Designing a nanobody against ribonuclease P protein

The target is the ribonuclease P protein component from Taylorella: MLSNEESSFSKRVRLLNPSEFDQVFKKRMIKRGVFLTLHYSKNDFDYPRLGLVIAKKFFKKAVQRNAIKRILREEFRVRKLQLSSNDYVFRAHKALPPMTLTELKRITKTDVLDLFNRIERNDK

The starting nanobody, numbered sequentially along its chain, is: QVQLVESGGGSAQPGGSLRLSCAVSGSTSSIYYAGWFRQAPGKQRELVARIFRRGGETNYADSVKGRFTISRDNGWNTVYLQSNSLKPEDSAVYYCNVITLSVDSDEAYTYWGQGTQVTVSS

Folding the sequences together gives this model.
Amino acid sequence: MLSNEESSFSKRVRLLNPSEFDQVFKKRMIKRGVFLTLHYSKNDFDYPRLGLVIAKKFFKKAVQRNAIKRILREEFRVRKLQLSSNDYVFRAHKALPPMTLTELKRITKTDVLDLFNRIERNDK
Amino acid sequence: QVQLVESGGGSAQPGGSLRLSCAVSGSTSSIYYAGWFRQAPGKQRELVARIFRRGGETNYADSVKGRFTISRDNGWNTVYLQSNSLKPEDSAVYYCNVITLSVDSDEAYTYWGQGTQVTVSS
Repeated sequence: MLSNEESSFSKRVRLLNPSEFDQVFKKRMIKRGVFLTLHYSKNDFDYPRLGLVIAKKFFKKAVQRNAIKRILREEFRVRKLQLSSNDYVFRAHKALPPMTLTELKRITKTDVLDLFNRIERNDK
Repeated sequence: QVQLVESGGGSAQPGGSLRLSCAVSGSTSSIYYAGWFRQAPGKQRELVARIFRRGGETNYADSVKGRFTISRDNGWNTVYLQSNSLKPEDSAVYYCNVITLSVDSDEAYTYWGQGTQVTVSS
């Protein structure tokens, strides 16, 4: 539990409002993976933030969508201290063939790792 | 939980130098950046300089570029602002600032020191 004795104002590292997502999408800075697209843009918060758009039209089962989201959150969490101060939005851009949850998790992790690696190369 | 204590403030002549230090206690492993802001009487607090954990990237206000240098030790236990070629308009209370990104939550936390006065003679 966070202490009220900390001398600062906390902020979420998640995009919440539709307008925040729209601002990132408008910049059209993207990297396309197997089924995930990473959109990104510099933000005014001066720390990295994460947004997720895993549409039901591509992944009908909640367990699938939650598994994808959990992996994305974990991979962001472990690298956020090394990321530029951008808003990063992962969006599913297509469905995948039927597969086990274990296979979906593996494909998701591989896709997100590749996308972050490509961002790191482009950060000059 | 991070606590910040500034030192190194004081009086200087125009063209002089001061080295500000910020002692950082507590957990430093979650620091995303550290920096310095300043506030003169009747004015809003403004960014002076910051240094990011990522690759040692730095930002400076245009008004201090080429004159001020931010740095830190490897452990983030001390953050420095080397302030050269000081001008009367640099007179302000200087505040150390740290942002942390929680490992266990979706929260970012902002911490501020108590400030140290810098006064440059006019």

All structures and binding outcomes here are computed predictions, untested by experiment.

Problem: True or false: L101V in CDR3 weakens predicted binding relative to the incumbent, the best design so far.

Solution: True, and greatly. L101 nestles among target Y47, P48, K80 and L81, whereas the variant finds no reliable pose. Valine is probably too short to fill this site.

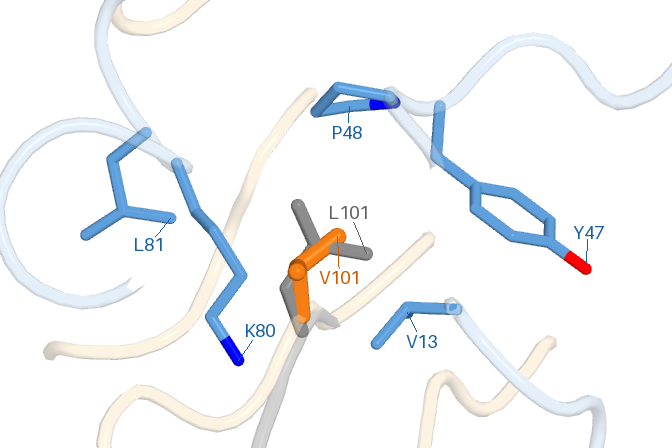
L101V near target Y47, P48, K80 and L81, with the old side chain gray, the new orange and target residues blue. The close-ups each come from a single predicted structure, whose polar contacts are dashed; some don't hold up in repeat predictions, and the text doesn't count them.

Problem: I can only afford variants that improve predicted binding. Does Y111F in CDR3 qualify?

Solution: It doesn't; predicted binding is flat. Tyrosine grazes target S7 and S8, while phenylalanine rests against S8. The hydroxyl seems dispensable.

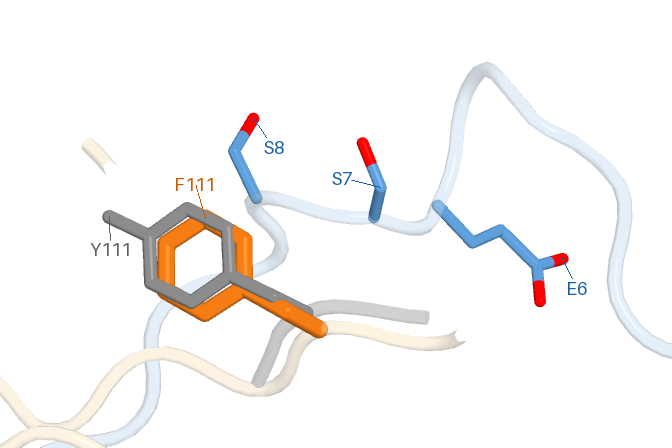
Y111F near target E6, S7 and S8.

Problem: May I ask whether E107D in CDR3 is bad news for predicted binding?

Solution: It is neither good nor bad. The shorter acid keeps the charge and, like glutamate, only brushes target S10 and K11, so little seems at stake.

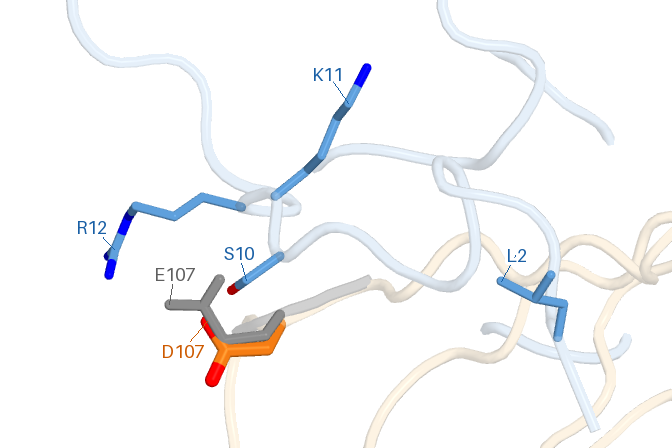
E107D near target S10, K11 and R12.

Problem: Evaluate the effect of F52L in CDR2 with S105P in CDR3 on predicted affinity.

Solution: Predicted affinity falls sharply, and no dependable pose emerges. F52 only skims target D46 and S85, but the S105 backbone hydrogen-bonds to target K80. Proline lacks an amide hydrogen and constrains the loop, making it the likelier cause, though neither replacement is tested alone.

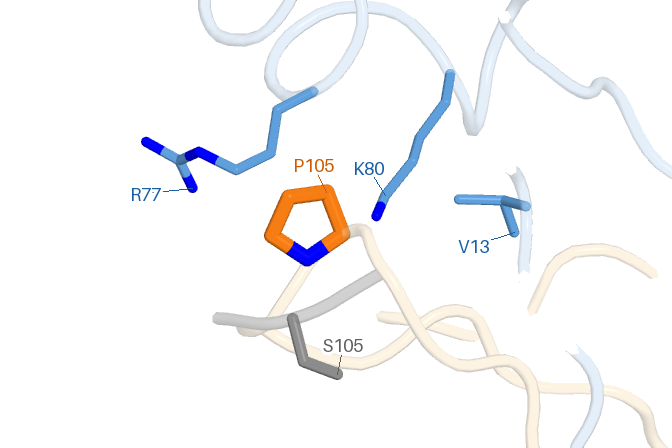
S105P overlaid on the incumbent's pose, near target V13, R77 and K80.

Problem: True or false: A108V in CDR3 makes the nanobody a weaker predicted binder.

Solution: False; predicted binding is much stronger, and this variant becomes the incumbent. Valine keeps alanine's backbone hydrogen bond to target K11 and contact with Y47, and adds packing against K11 and R12. Binder E107 gains a salt bridge to R12 and binder T110 a hydrogen bond to K11, although L101 and Y109 each lose a contact. The branched side chain plausibly fills spare room and steadies the loop.

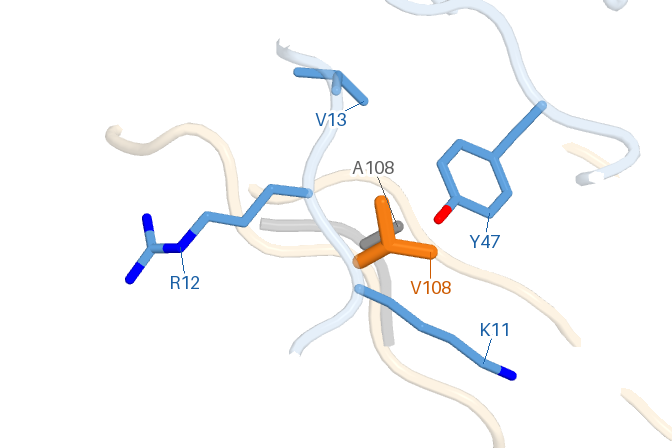
A108V near target K11, R12, V13 and Y47.

Problem: My budget covers only predicted gains. Does Y109D in CDR3 qualify?

Solution: No; predicted binding holds level. Neither side chain touches the target consistently. The salt bridge from binder E107 to target R12 disappears, apparently at little cost.

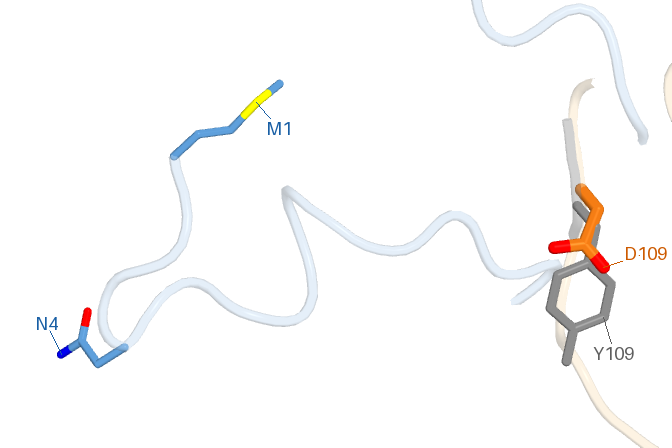
Y109D near target M1 and N4.

Problem: Would you mind telling me whether R54Q in CDR2 is bad news for predicted binding?

Solution: Yes, predicted binding weakens. Arginine lies along target Q82, L83 and S84, hydrogen-bonds to Q82 and S84, and forms a salt bridge with D123. Glutamine keeps only packing on Q82, and binder Y32 loses a hydrogen bond to target S85. The shorter, neutral side chain seems unable to span this patch.

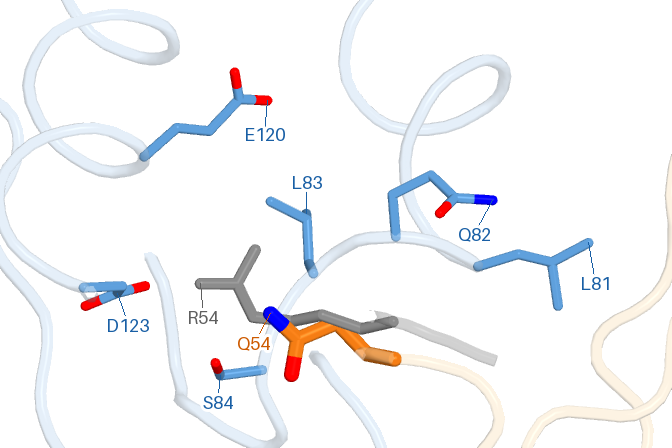
R54Q near target Q82, L83, S84 and D123.

Problem: Evaluate how F52Y in CDR2 with I99L in CDR3 affects predicted affinity.

Solution: Predicted affinity increases, and both replacements enter the incumbent. Isoleucine only grazes target K11, whereas leucine packs against target Y47. Position 52 stays in light contact with target D46 and S85. The new hydrophobic contact may explain the gain, but the two effects cannot be separated.

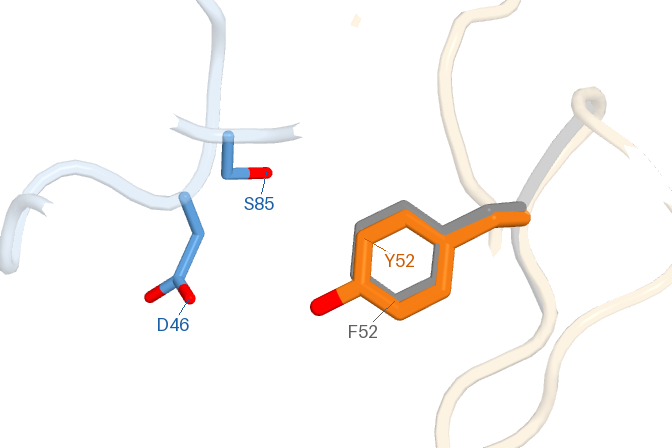
F52Y near target D46 and S85.

Problem: True or false: R54L in CDR2 with T110L in CDR3 weakens predicted binding.

Solution: True, by a wide margin. L54 still lies against target Q82, L83 and S84 but cannot hydrogen-bond to S84. L110 trades a hydrogen bond to target K11 for packing on F9. The pose shifts, and binder Y32, R53 and V108 each lose a contact. These polar links may hold the binder in place, though either replacement could be responsible.

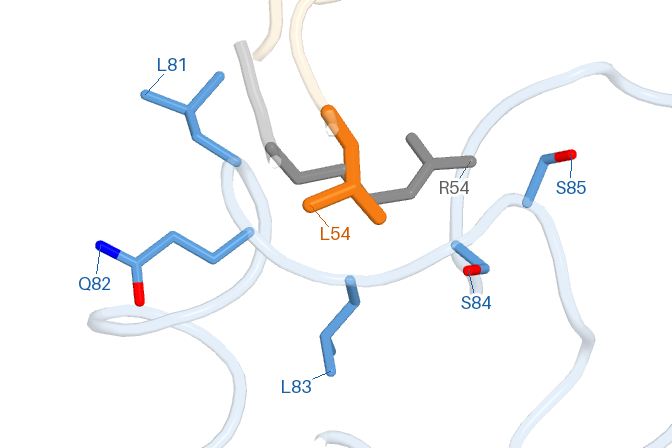
R54L near target Q82, L83 and S84.

Problem: I can fund only variants predicted to bind better. Does D104W with E107L, both in CDR3, qualify?

Solution: It doesn't; predicted binding barely moves. Tryptophan settles against target R77 and leucine against target R12, which the acids only brush. Any packing gained may be offset by losing negative charge beside these arginines.

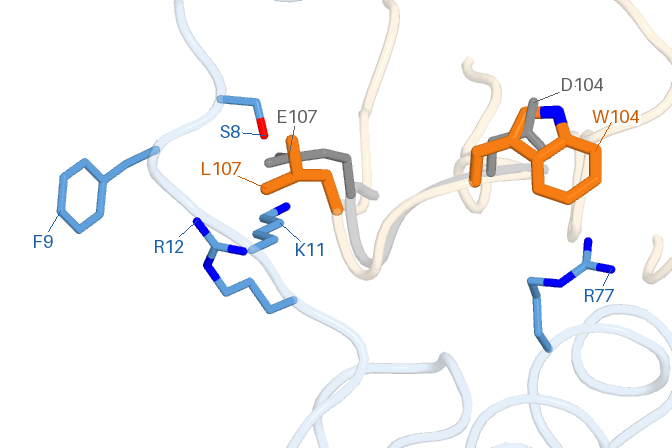
D104W and E107L near target K11, R12 and R77.

Problem: May I ask whether Y52I in CDR2, with V103L and V108A in CDR3, is bad news for predicted binding?

Solution: Yes, very bad news. Alanine keeps the backbone bond to target K11 but gives up packing on K11, R12 and Y47. I52 has no stable contact, L103 adds one with target L81, and binder Y32 and T110 each lose a hydrogen bond. Undoing the helpful A108V probably matters most, though Y52I may contribute.

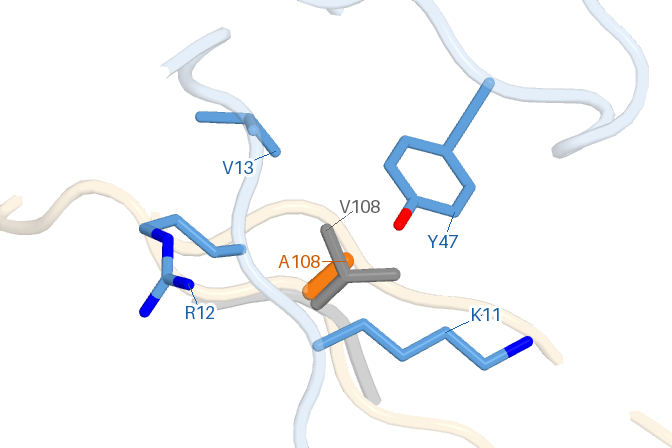
V108A near target K11, R12, V13 and Y47.

Problem: Evaluate the effect of V103L alone on predicted affinity.

Solution: There is no discernible predicted effect. Both residues hydrogen-bond to target R77 through their backbone, so the side chain seems secondary. V103L alone therefore does not account for the previous decline.

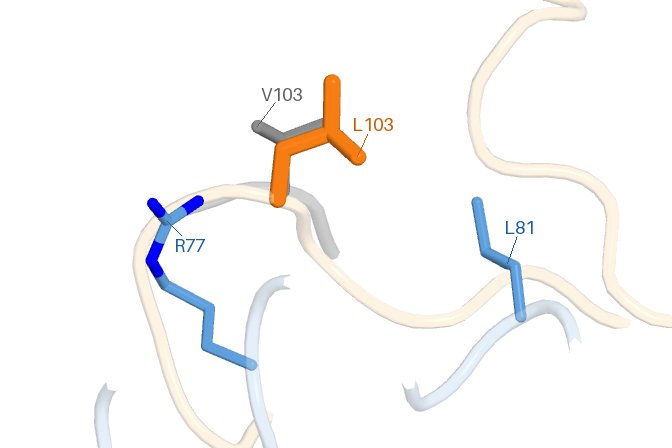
V103L near target R77 and L81.

Problem: True or false: S29G in CDR1 weakens predicted binding.

Solution: False; predicted binding hardly shifts. Serine and glycine both make only glancing contact with target L81, suggesting a peripheral position.

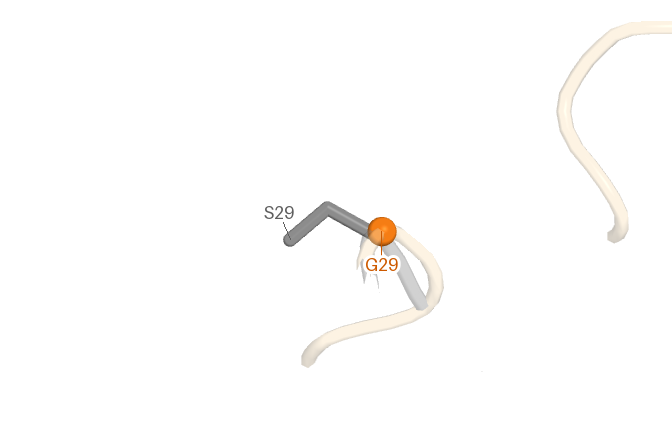
S29G, with no target residue near enough to be drawn.

Problem: I only have budget for predicted improvements. Does L101Y with V108D, both in CDR3, qualify?

Solution: It doesn't; predicted binding drops steeply, leaving no trustworthy pose. Tyrosine may crowd leucine's site among target P48, K80 and L81, while aspartate puts a charge where valine packs against target K11, R12 and Y47. Either could be enough.

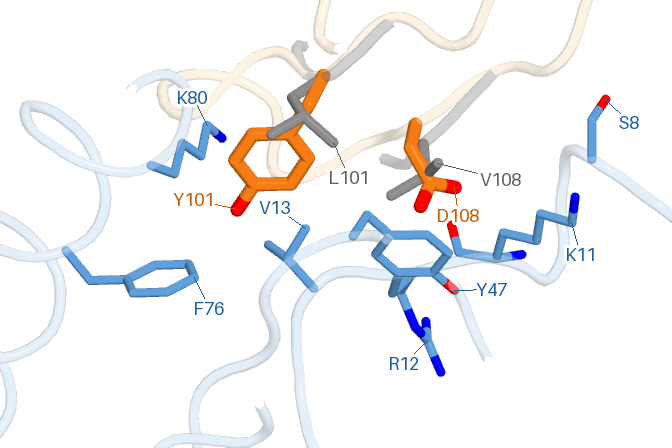
L101Y and V108D overlaid on the incumbent's pose, near target K11, R12, Y47 and K80.

Problem: If you don't mind my asking, is Y33H in CDR1 bad news for predicted binding?

Solution: It makes little difference either way. Histidine preserves tyrosine's packing on target D46 and adds a hydrogen bond to its backbone, which apparently is not enough to help.

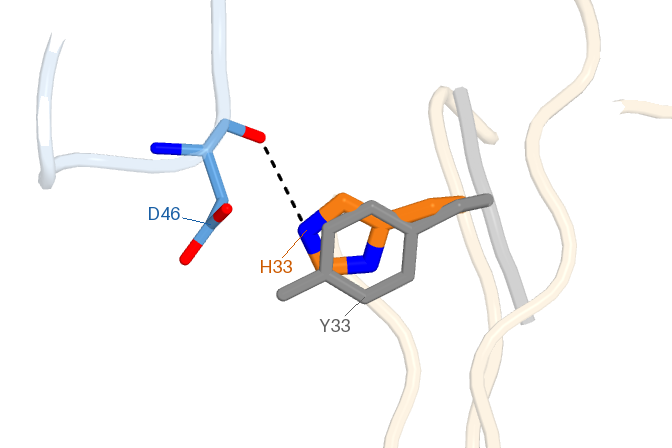
Y33H near target D46.

Problem: Evaluate the combined effect of Y33R in CDR1, G55N in CDR2 and V103L in CDR3 on predicted affinity.

Solution: Predicted affinity increases, and all three are kept. Arginine packs on target D46, hydrogen-bonds to its backbone and adds a salt bridge, which the histidine variant lacks. Binder Y52 now packs on D46 too. Position 55 still has no lasting contact and V103L is neutral alone, so charge pairing is the likeliest explanation, though Y33R is not isolated.

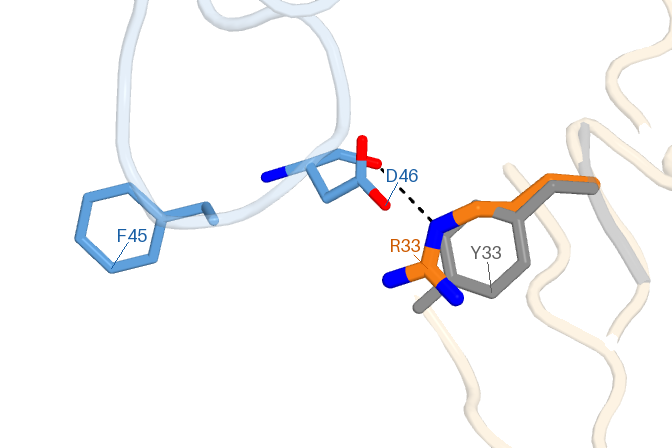
Y33R near target F45 and D46.

The best design, predicted to bind far better than the start, carries Y33R, F52Y, G55N, I99L, V103L and A108V: QVQLVESGGGSAQPGGSLRLSCAVSGSTSSIYRAGWFRQAPGKQRELVARIYRRNGETNYADSVKGRFTISRDNGWNTVYLQSNSLKPEDSAVYYCNVLTLSLDSDEVYTYWGQGTQVTVSS

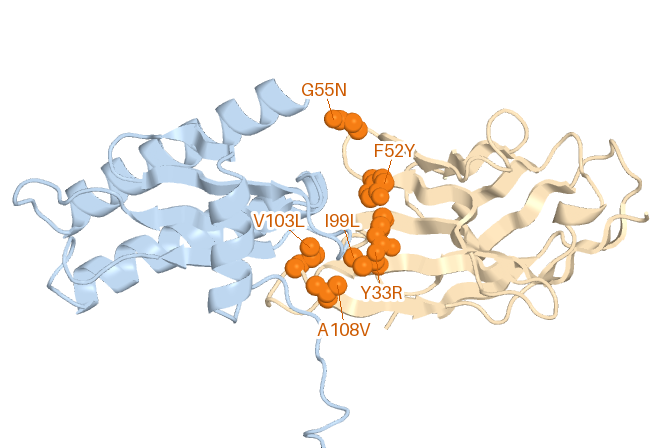
The final complex, with the target pale blue, the binder pale orange and changed side chains as orange spheres.

The predictions favor well-fitted aliphatic side chains in CDR3: valine at 108 against target K11, R12 and Y47, leucine at 101 among Y47, P48, K80 and L81, and possibly leucine at 99. Binder Y32 packs on that same patch and hydrogen-bonds to target L83 and S85.

Around this core, they favor complementary charges and hydrogen bonds. Binder R33 and R50 pair with target D46, assisted by Y52. Binder R54 reaches along target Q82 to S84, and binder D106 pairs with target R12 and R14. The binder's backbone at 102, 103, 105, 106 and 108 bonds to target K80, R77, V13 and K11.

Binder positions 29, 103, 104, 107, 109 and 111 tolerate the replacements tried, without a clear predicted gain. The predictions argue against shrinking L101 or V108, or giving up R54. With less certainty, because they appear only in combinations, they also disfavor proline at 105, tyrosine at 101, aspartate at 108, leucine at 110 and aliphatic residues at 52.